Mutating a minibinder against a folate receptor-like protein

The target is a folate receptor-like domain-containing protein from Hologalegina.

Target sequence: MGYGFLLLLILFHPFLPHSSGKPSGVCVSQGGRFAPFKSEGSPPKKGPKDLTLCWVFRKKTCCDIAHTHPALLSVRKLASTGEASQECLHLWELLECSICDPRVGTRPGPPLVCASLCERIFEACSNAYFSMDVKTQLLAPCGVNDFVCGRAAEWASNGTDLCAAAVFE

Starting binder sequence: NDLYDIILKAVEKKNGSEEQAEAFIDFLIENDYYDDDDDDDYDSEEEMIDFYGKAFIQFLYYNGLLSDNQ

Co-folded model of the target and the binder:
Amino acid sequence: MGYGFLLLLILFHPFLPHSSGKPSGVCVSQGGRFAPFKSEGSPPKKGPKDLTLCWVFRKKTCCDIAHTHPALLSVRKLASTGEASQECLHLWELLECSICDPRVGTRPGPPLVCASLCERIFEACSNAYFSMDVKTQLLAPCGVNDFVCGRAAEWASNGTDLCAAAVFE
Amino acid sequence: NDLYDIILKAVEKKNGSEEQAEAFIDFLIENDYYDDDDDDDYDSEEEMIDFYGKAFIQFLYYNGLLSDNQ
Repeated sequence: MGYGFLLLLILFHPFLPHSSGKPSGVCVSQGGRFAPFKSEGSPPKKGPKDLTLCWVFRKKTCCDIAHTHPALLSVRKLASTGEASQECLHLWELLECSICDPRVGTRPGPPLVCASLCERIFEACSNAYFSMDVKTQLLAPCGVNDFVCGRAAEWASNGTDLCAAAVFE
Repeated sequence: NDLYDIILKAVEKKNGSEEQAEAFIDFLIENDYYDDDDDDDYDSEEEMIDFYGKAFIQFLYYNGLLSDNQ
């Protein structure tokens, strides 16, 4: 019967600490599309002066130019066709900057991307163009010089799928 | 240069409301971003206002889209 399974679930529940999703107080590299933090193992600190994007997090962040420069280029590419609305540009920028939030960048485990952000991006960027990046195999903004471009709905069925394709392998 | 006054000017330049400015300030405090020390990285008050204006716009889109909201 189920008595043994119930006991295992009870024991398993206490062994899965709720703190597994809590920030660790030190920078933890997120993987996926994001470069490793040079600050890994150290607390978040004031970002360098040449942090080119992600300004909202500069005062306390795991990020440096190695993360924010590619993010800037991605947003510029998204803007280059003129099809992305201002909301699309700001939300994509927020996606690119998400790991610079110390609550995200110090959290152990895979990158945590809010589902509501992903759905907002899917809606706001519906007229924007994306392509599969050959090097990373991740979905990325399409520019005027890219040839295999599609709208968000051609690559994903919803915001969650869009973010999975853009952030995770 | 009072950081509070800098932030209010920055929000005003972005056509933000007083309520949005208070929410932004609360966000900065909650995340330990509110450093009332000087502008050690800024050459002028105008540069500070520009920085906080950009950060305010990002904050507006960040609101309600936190990673903890599943």

Every structure and binding outcome here comes from computation, not from experiment.

Round 1 tests F51E+L65R+L66I. The binder's F51 packs on target W55 and R58, its L65 rests on target L94 and L117, and its L66 grazes target C114. The modeled complex suggests that these mutations leave binding about the same as in the starting design, which remains the running best. The binder shifts: E51 keeps W55 and forms a salt bridge with R58, R65 only brushes target R120, and I66 packs on target E87 and R120. New charge pairing may offset the lost hydrophobic packing.

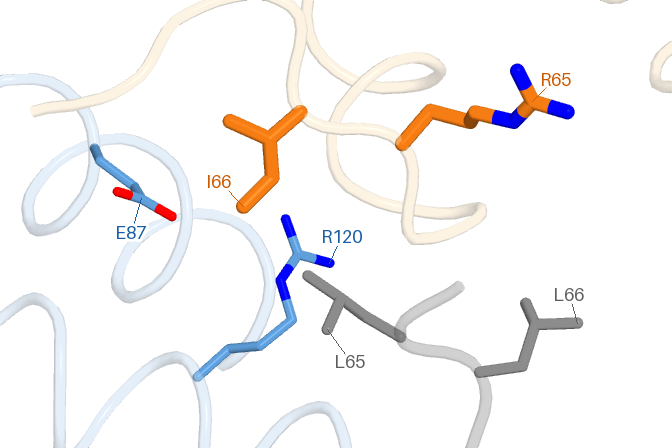
L65R and L66I near target E87 and R120, with the old binder laid onto the new pose, old side chains gray, new ones orange and target residues blue. Dashes in these pictures mark polar contacts in a single prediction; the text follows the consensus of the predictions, so the two can differ.

Round 2 makes the change F27W, in the binder's second helix, where F27 packs on target V56. The predicted hold on the target is neither tighter nor looser, so F27 stays. The larger ring also reaches target F57, but binder Y62 loses its hydrogen bond to target R103, which may cancel any gain.

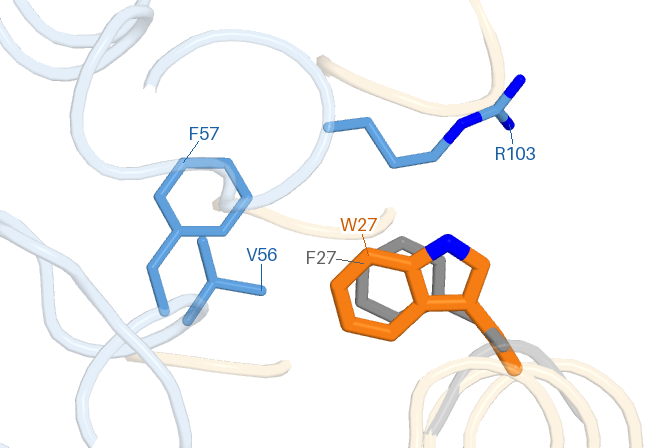
F27W with target V56, F57 and R103.

Round 3 tries Q70Y at the binder's C-terminus, where Q70 has no lasting contact with the target. The computed effect on binding, judged against the running best, is neutral, and the mutation is dropped. Y70 finds no steady partner either, and contacts elsewhere are both gained and lost.

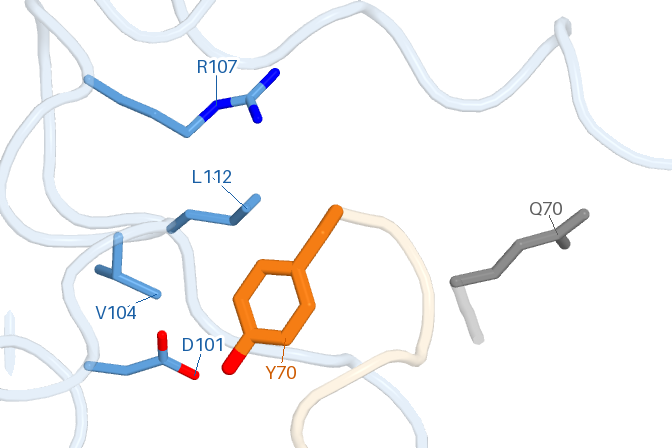
Q70Y with target D101, V104, R107 and L112, the old binder laid onto the new pose.

Round 4 introduces Y33R in a binder loop, where Y33 lies against target F57, K59, K60 and P102. According to the prediction, this variant binds about as well as the running best, which stands. R33 gives up K60 but forms a salt bridge with target D101. Its long carbon chain preserves the remaining packing, suggesting that an aromatic ring is not essential here.

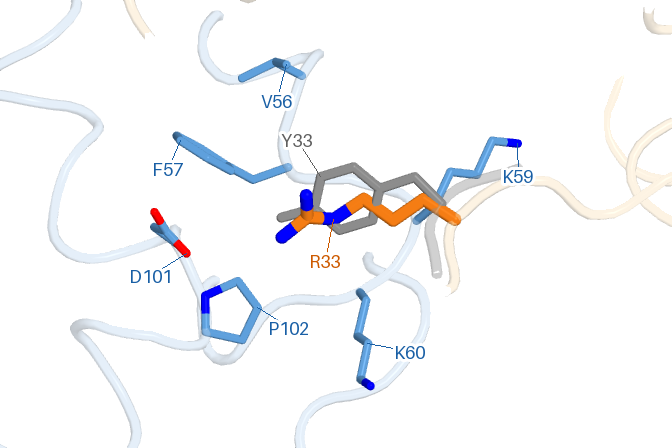
Y33R with target F57, K59, K60, D101 and P102.

Round 5 combines F27W+D41E+A55S. Binder F27 touches target V56, and A55, in the binder's third helix, touches target W55 and V56. Loop residue D41 forms salt bridges with target K46 and R58 and a backbone hydrogen bond with target K49. The modeled complex suggests tighter binding, and this becomes the running best.

W27 stays on V56, S55 stays on W55, and E41 keeps R58 and K49 but not K46. Elsewhere, binder Y42 gains a hydrogen bond to R58 and binder E47 a salt bridge with K49. These also appeared in neutral rounds, so they cannot fully explain the gain. F27W alone was neutral, and no single mutation can be credited.

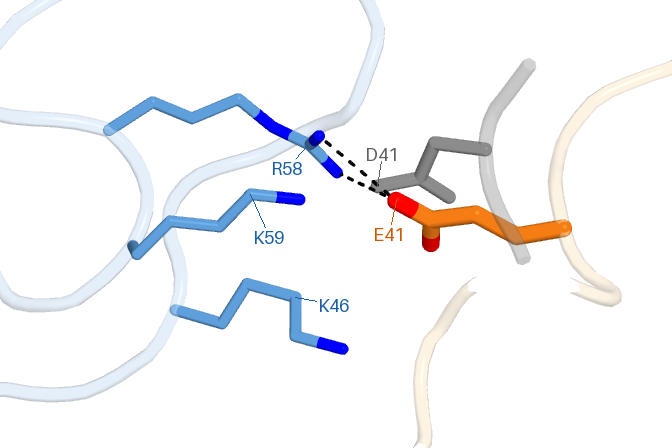
D41E with target K46, R58 and K59.

Round 6 makes the change F59Y, in the binder's third helix, where F59 only grazes target V56. The hold on the target is predicted to be looser, and F59 is retained. Y59 grazes V56 just as lightly, so the contacts do not explain the loss. The added hydroxyl might disturb the binder's own packing.

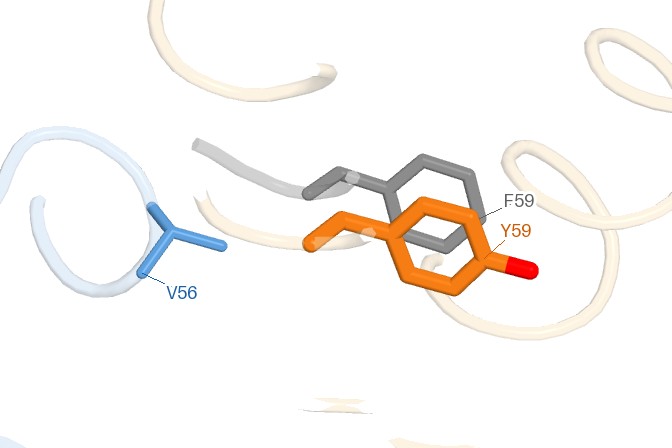
F59Y beside target V56.

Round 7 tests D37N+Y62A+L66Q. In the running best, binder Y62 packs on target L94, while loop residues D37 and L66 have no steady partners. The computed effect on binding is a reduction, and the set is discarded. A62 still touches L94, N37 remains free and Q66 skims target E87, but the binder shifts and its E47 loses target K49. Less hydrophobic bulk or less negative charge could be responsible.

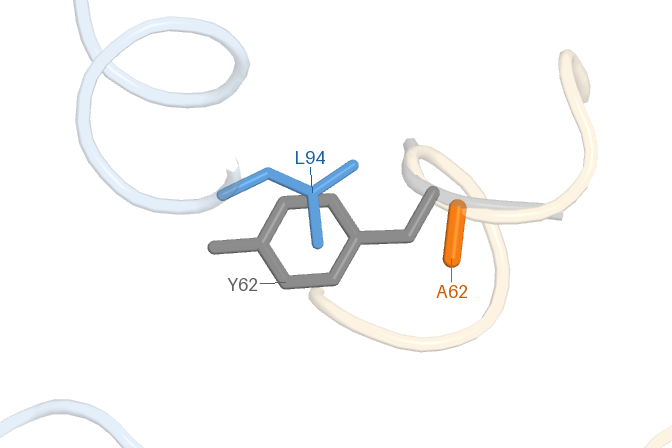
Y62A beside target L94, with the old binder laid onto the new pose.

Round 8 tries S55K, where the binder's small serine sits against target W55. According to the prediction, the variant binds far worse than the running best, so S55 stays. No reliable bound arrangement emerges. Alanine and serine both fit here, so lysine is probably too long, and its charge may be unwelcome near target R58 and K59.

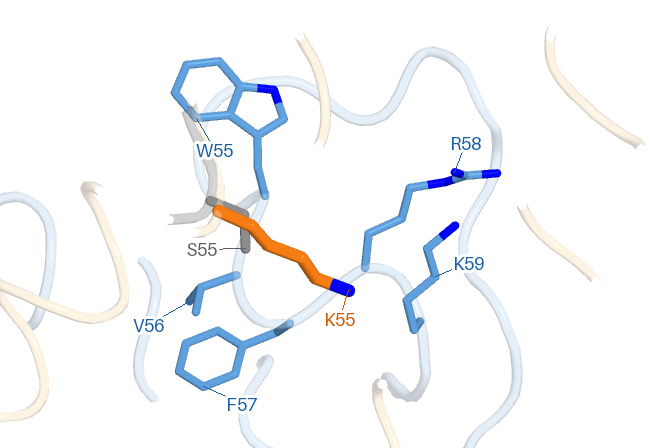
S55K laid onto the earlier design's pose, with target W55, V56, R58 and K59.

Round 9 pairs Y4K+Y33M. Y4, in the binder's first helix, makes no steady target contact, while Y33 packs on target F57, K59, K60 and P102. The modeled complex suggests that the pair tightens binding, making it the running best. K4 stays off the target, and M33 keeps all of tyrosine's partners. Binder W27 now reaches F57, and binder D32 packs on K60. Flexible methionine may let its neighbors settle closer, though its effect cannot be separated from that of Y4K.

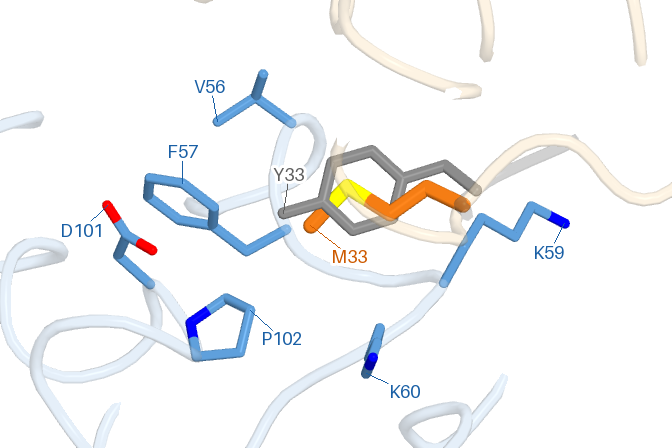
Y33M with target F57, K59, K60 and P102.

Round 10 makes the change K54R+F59V in the binder's third helix, where K54 packs on target W55 and F59 lightly meets target V56. The predicted hold is far looser, and neither mutation is kept. The binder cannot be placed with confidence. Since F59Y also hurt, phenylalanine may support this helix, but K54R could equally be at fault.

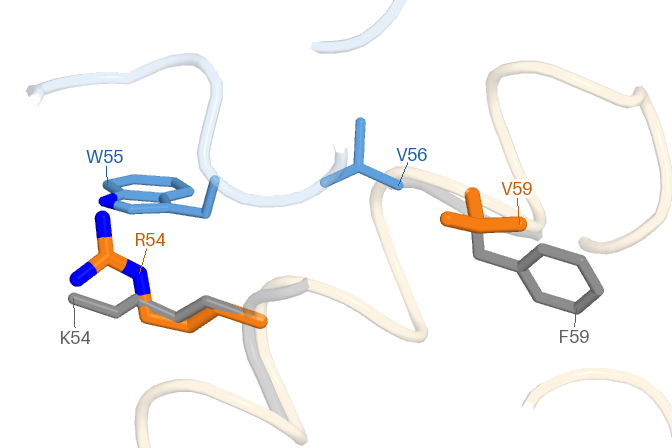
K54R and F59V laid onto the earlier design's pose, with target W55 and V56.

Round 11 tests D32Q+Q58L. Binder D32 packs on target K60 and forms a salt bridge with it. Binder Q58 packs on target W55 and V56, and hydrogen-bonds to their backbone, to the backbone of target L53 and to target E93. The computed effect on binding is a large reduction, so the running best stands. The variant has no dependable pose. Leucine's side chain cannot form hydrogen bonds, a likely cause, although D32Q also removes a charge pair.

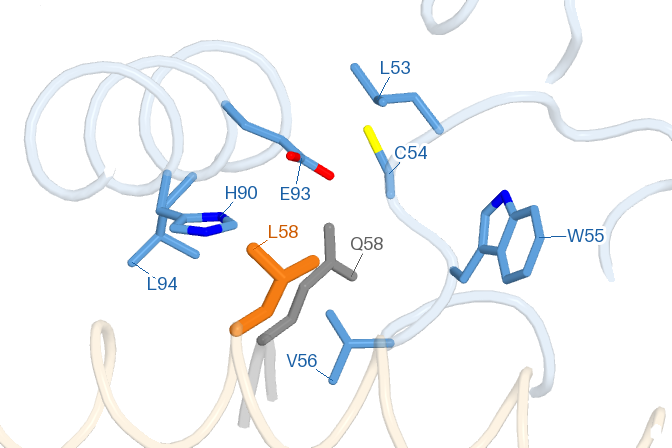
Q58L with target L53, W55, V56 and E93.

Round 12 introduces Y62L in the binder's third helix. Y62 now packs on target F57, L94 and D101 and hydrogen-bonds to D101. According to the prediction, the variant binds better than the running best and replaces it. L62 keeps F57 and makes a backbone hydrogen bond to target R120. This mutation acts alone, so tyrosine's hydrogen bond is evidently dispensable in the model. Leucine may seat the helix more snugly while keeping bulk that alanine lacked in round 7.

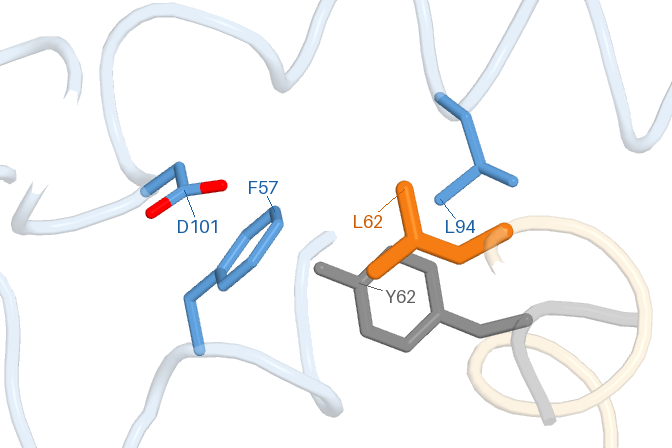
Y62L with target F57, L94 and D101.

Round 13 returns to S55K on the updated binder, whose S55 still rests on target W55. The modeled complex suggests far looser binding, and the mutation is dropped. Again no trustworthy pose appears, supporting the idea that this site has little room.

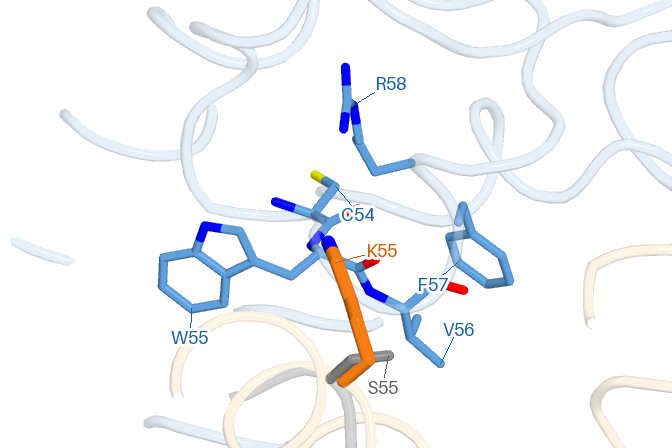
S55K laid onto the earlier design's pose, with target C54, W55, V56, F57 and R58.

Round 14 makes the change S67T in the binder's tail, where S67 now has no steady target contact. The predicted hold is essentially unchanged, so serine stays. T67 also remains free, which probably explains the indifference, and binder Q58 and L62 only adjust their contacts.

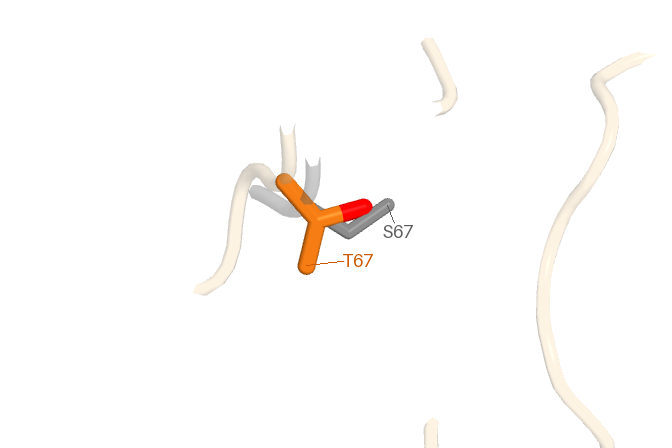
S67T, with no target residue close enough to be drawn.

Round 15 combines E22Y+E41Y+S55L. E22, in the binder's second helix, has no steady partner, and S55 touches target W55. Binder E41 currently pairs with target K46 and R58 and makes a backbone hydrogen bond to target K49. The computed effect on binding is a large reduction, and the set is discarded. No convincing complex forms. Lost acidic charge and crowding at binder position 55 are both plausible causes.

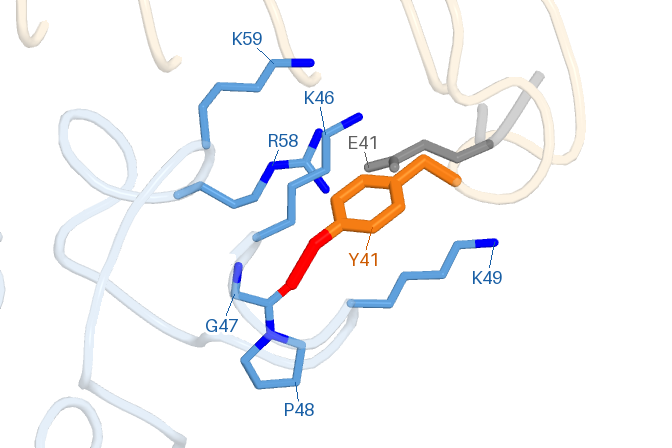
E41Y with target K46, K49, R58 and K59.

Round 16 tries D43Y, replacing a binder loop residue that forms a salt bridge with target K49. According to the prediction, the variant binds far worse than the running best and is not kept. Y43 packs on target T52 and W55 and hydrogen-bonds to the backbone of K49. However, the binder shifts, its E41 loses target K49 and R58, and its M33 leaves target K60. The new packing apparently cannot repay the disrupted charge pairs.

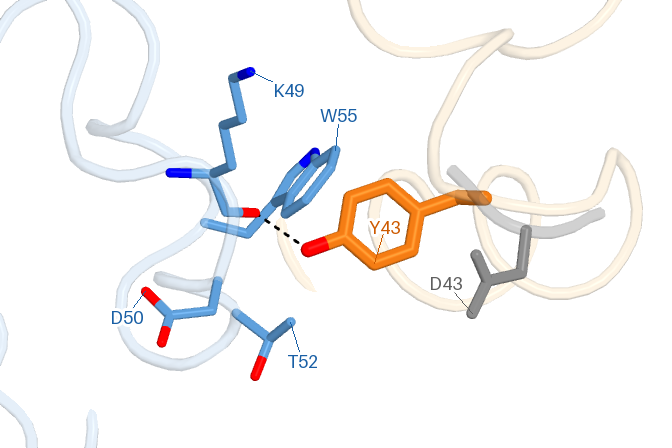
D43Y with target K49, D50, T52 and W55, the old binder laid onto the new pose.

The best design overall comes from round 12 and carries Y4K+F27W+Y33M+D41E+A55S+Y62L. It is predicted to bind far better than the start, with a confidently modeled interface.

Final binder sequence: NDLKDIILKAVEKKNGSEEQAEAFIDWLIENDMYDDDDDDEYDSEEEMIDFYGKSFIQFLYLNGLLSDNQ

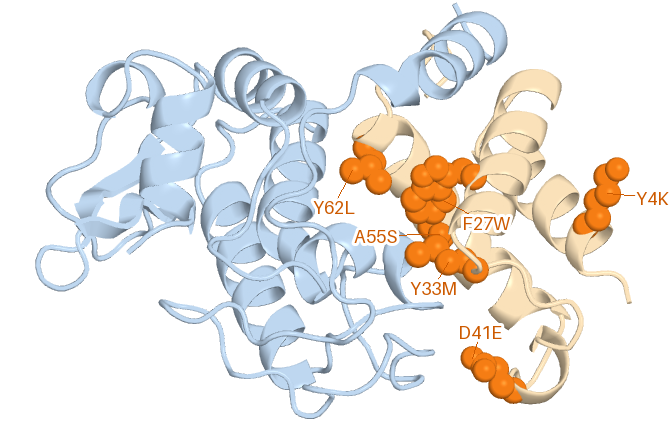
The final complex, with the target pale blue, the binder pale orange and side chains that differ from the start as orange spheres.

The predictions favor a binder that covers the target's hydrophobic W55, V56 and F57 and meets the surrounding basic residues with acids. In the third helix, that means a small residue at 55, phenylalanine at 59, leucine at 62 and glutamine at 58 to hydrogen-bond with the target's backbone. Binder F51 and K54 pack on target W55, and Y61 covers target E87, H90 and L91. Binder W27 and M33 extend the hydrophobic cover, though both positions accept alternatives.

Acidic binder residues at 30, 32, 35, 38, 41, 43 and 47 complement target K46, K49, R58, K59, K60 and R103. The predictions argue against long side chains at binder position 55 and against trading acids at the interface for aromatic rings, and they advise caution at 58 and 59. Substitutions at 67 and 70 in the tail offer no computed benefit.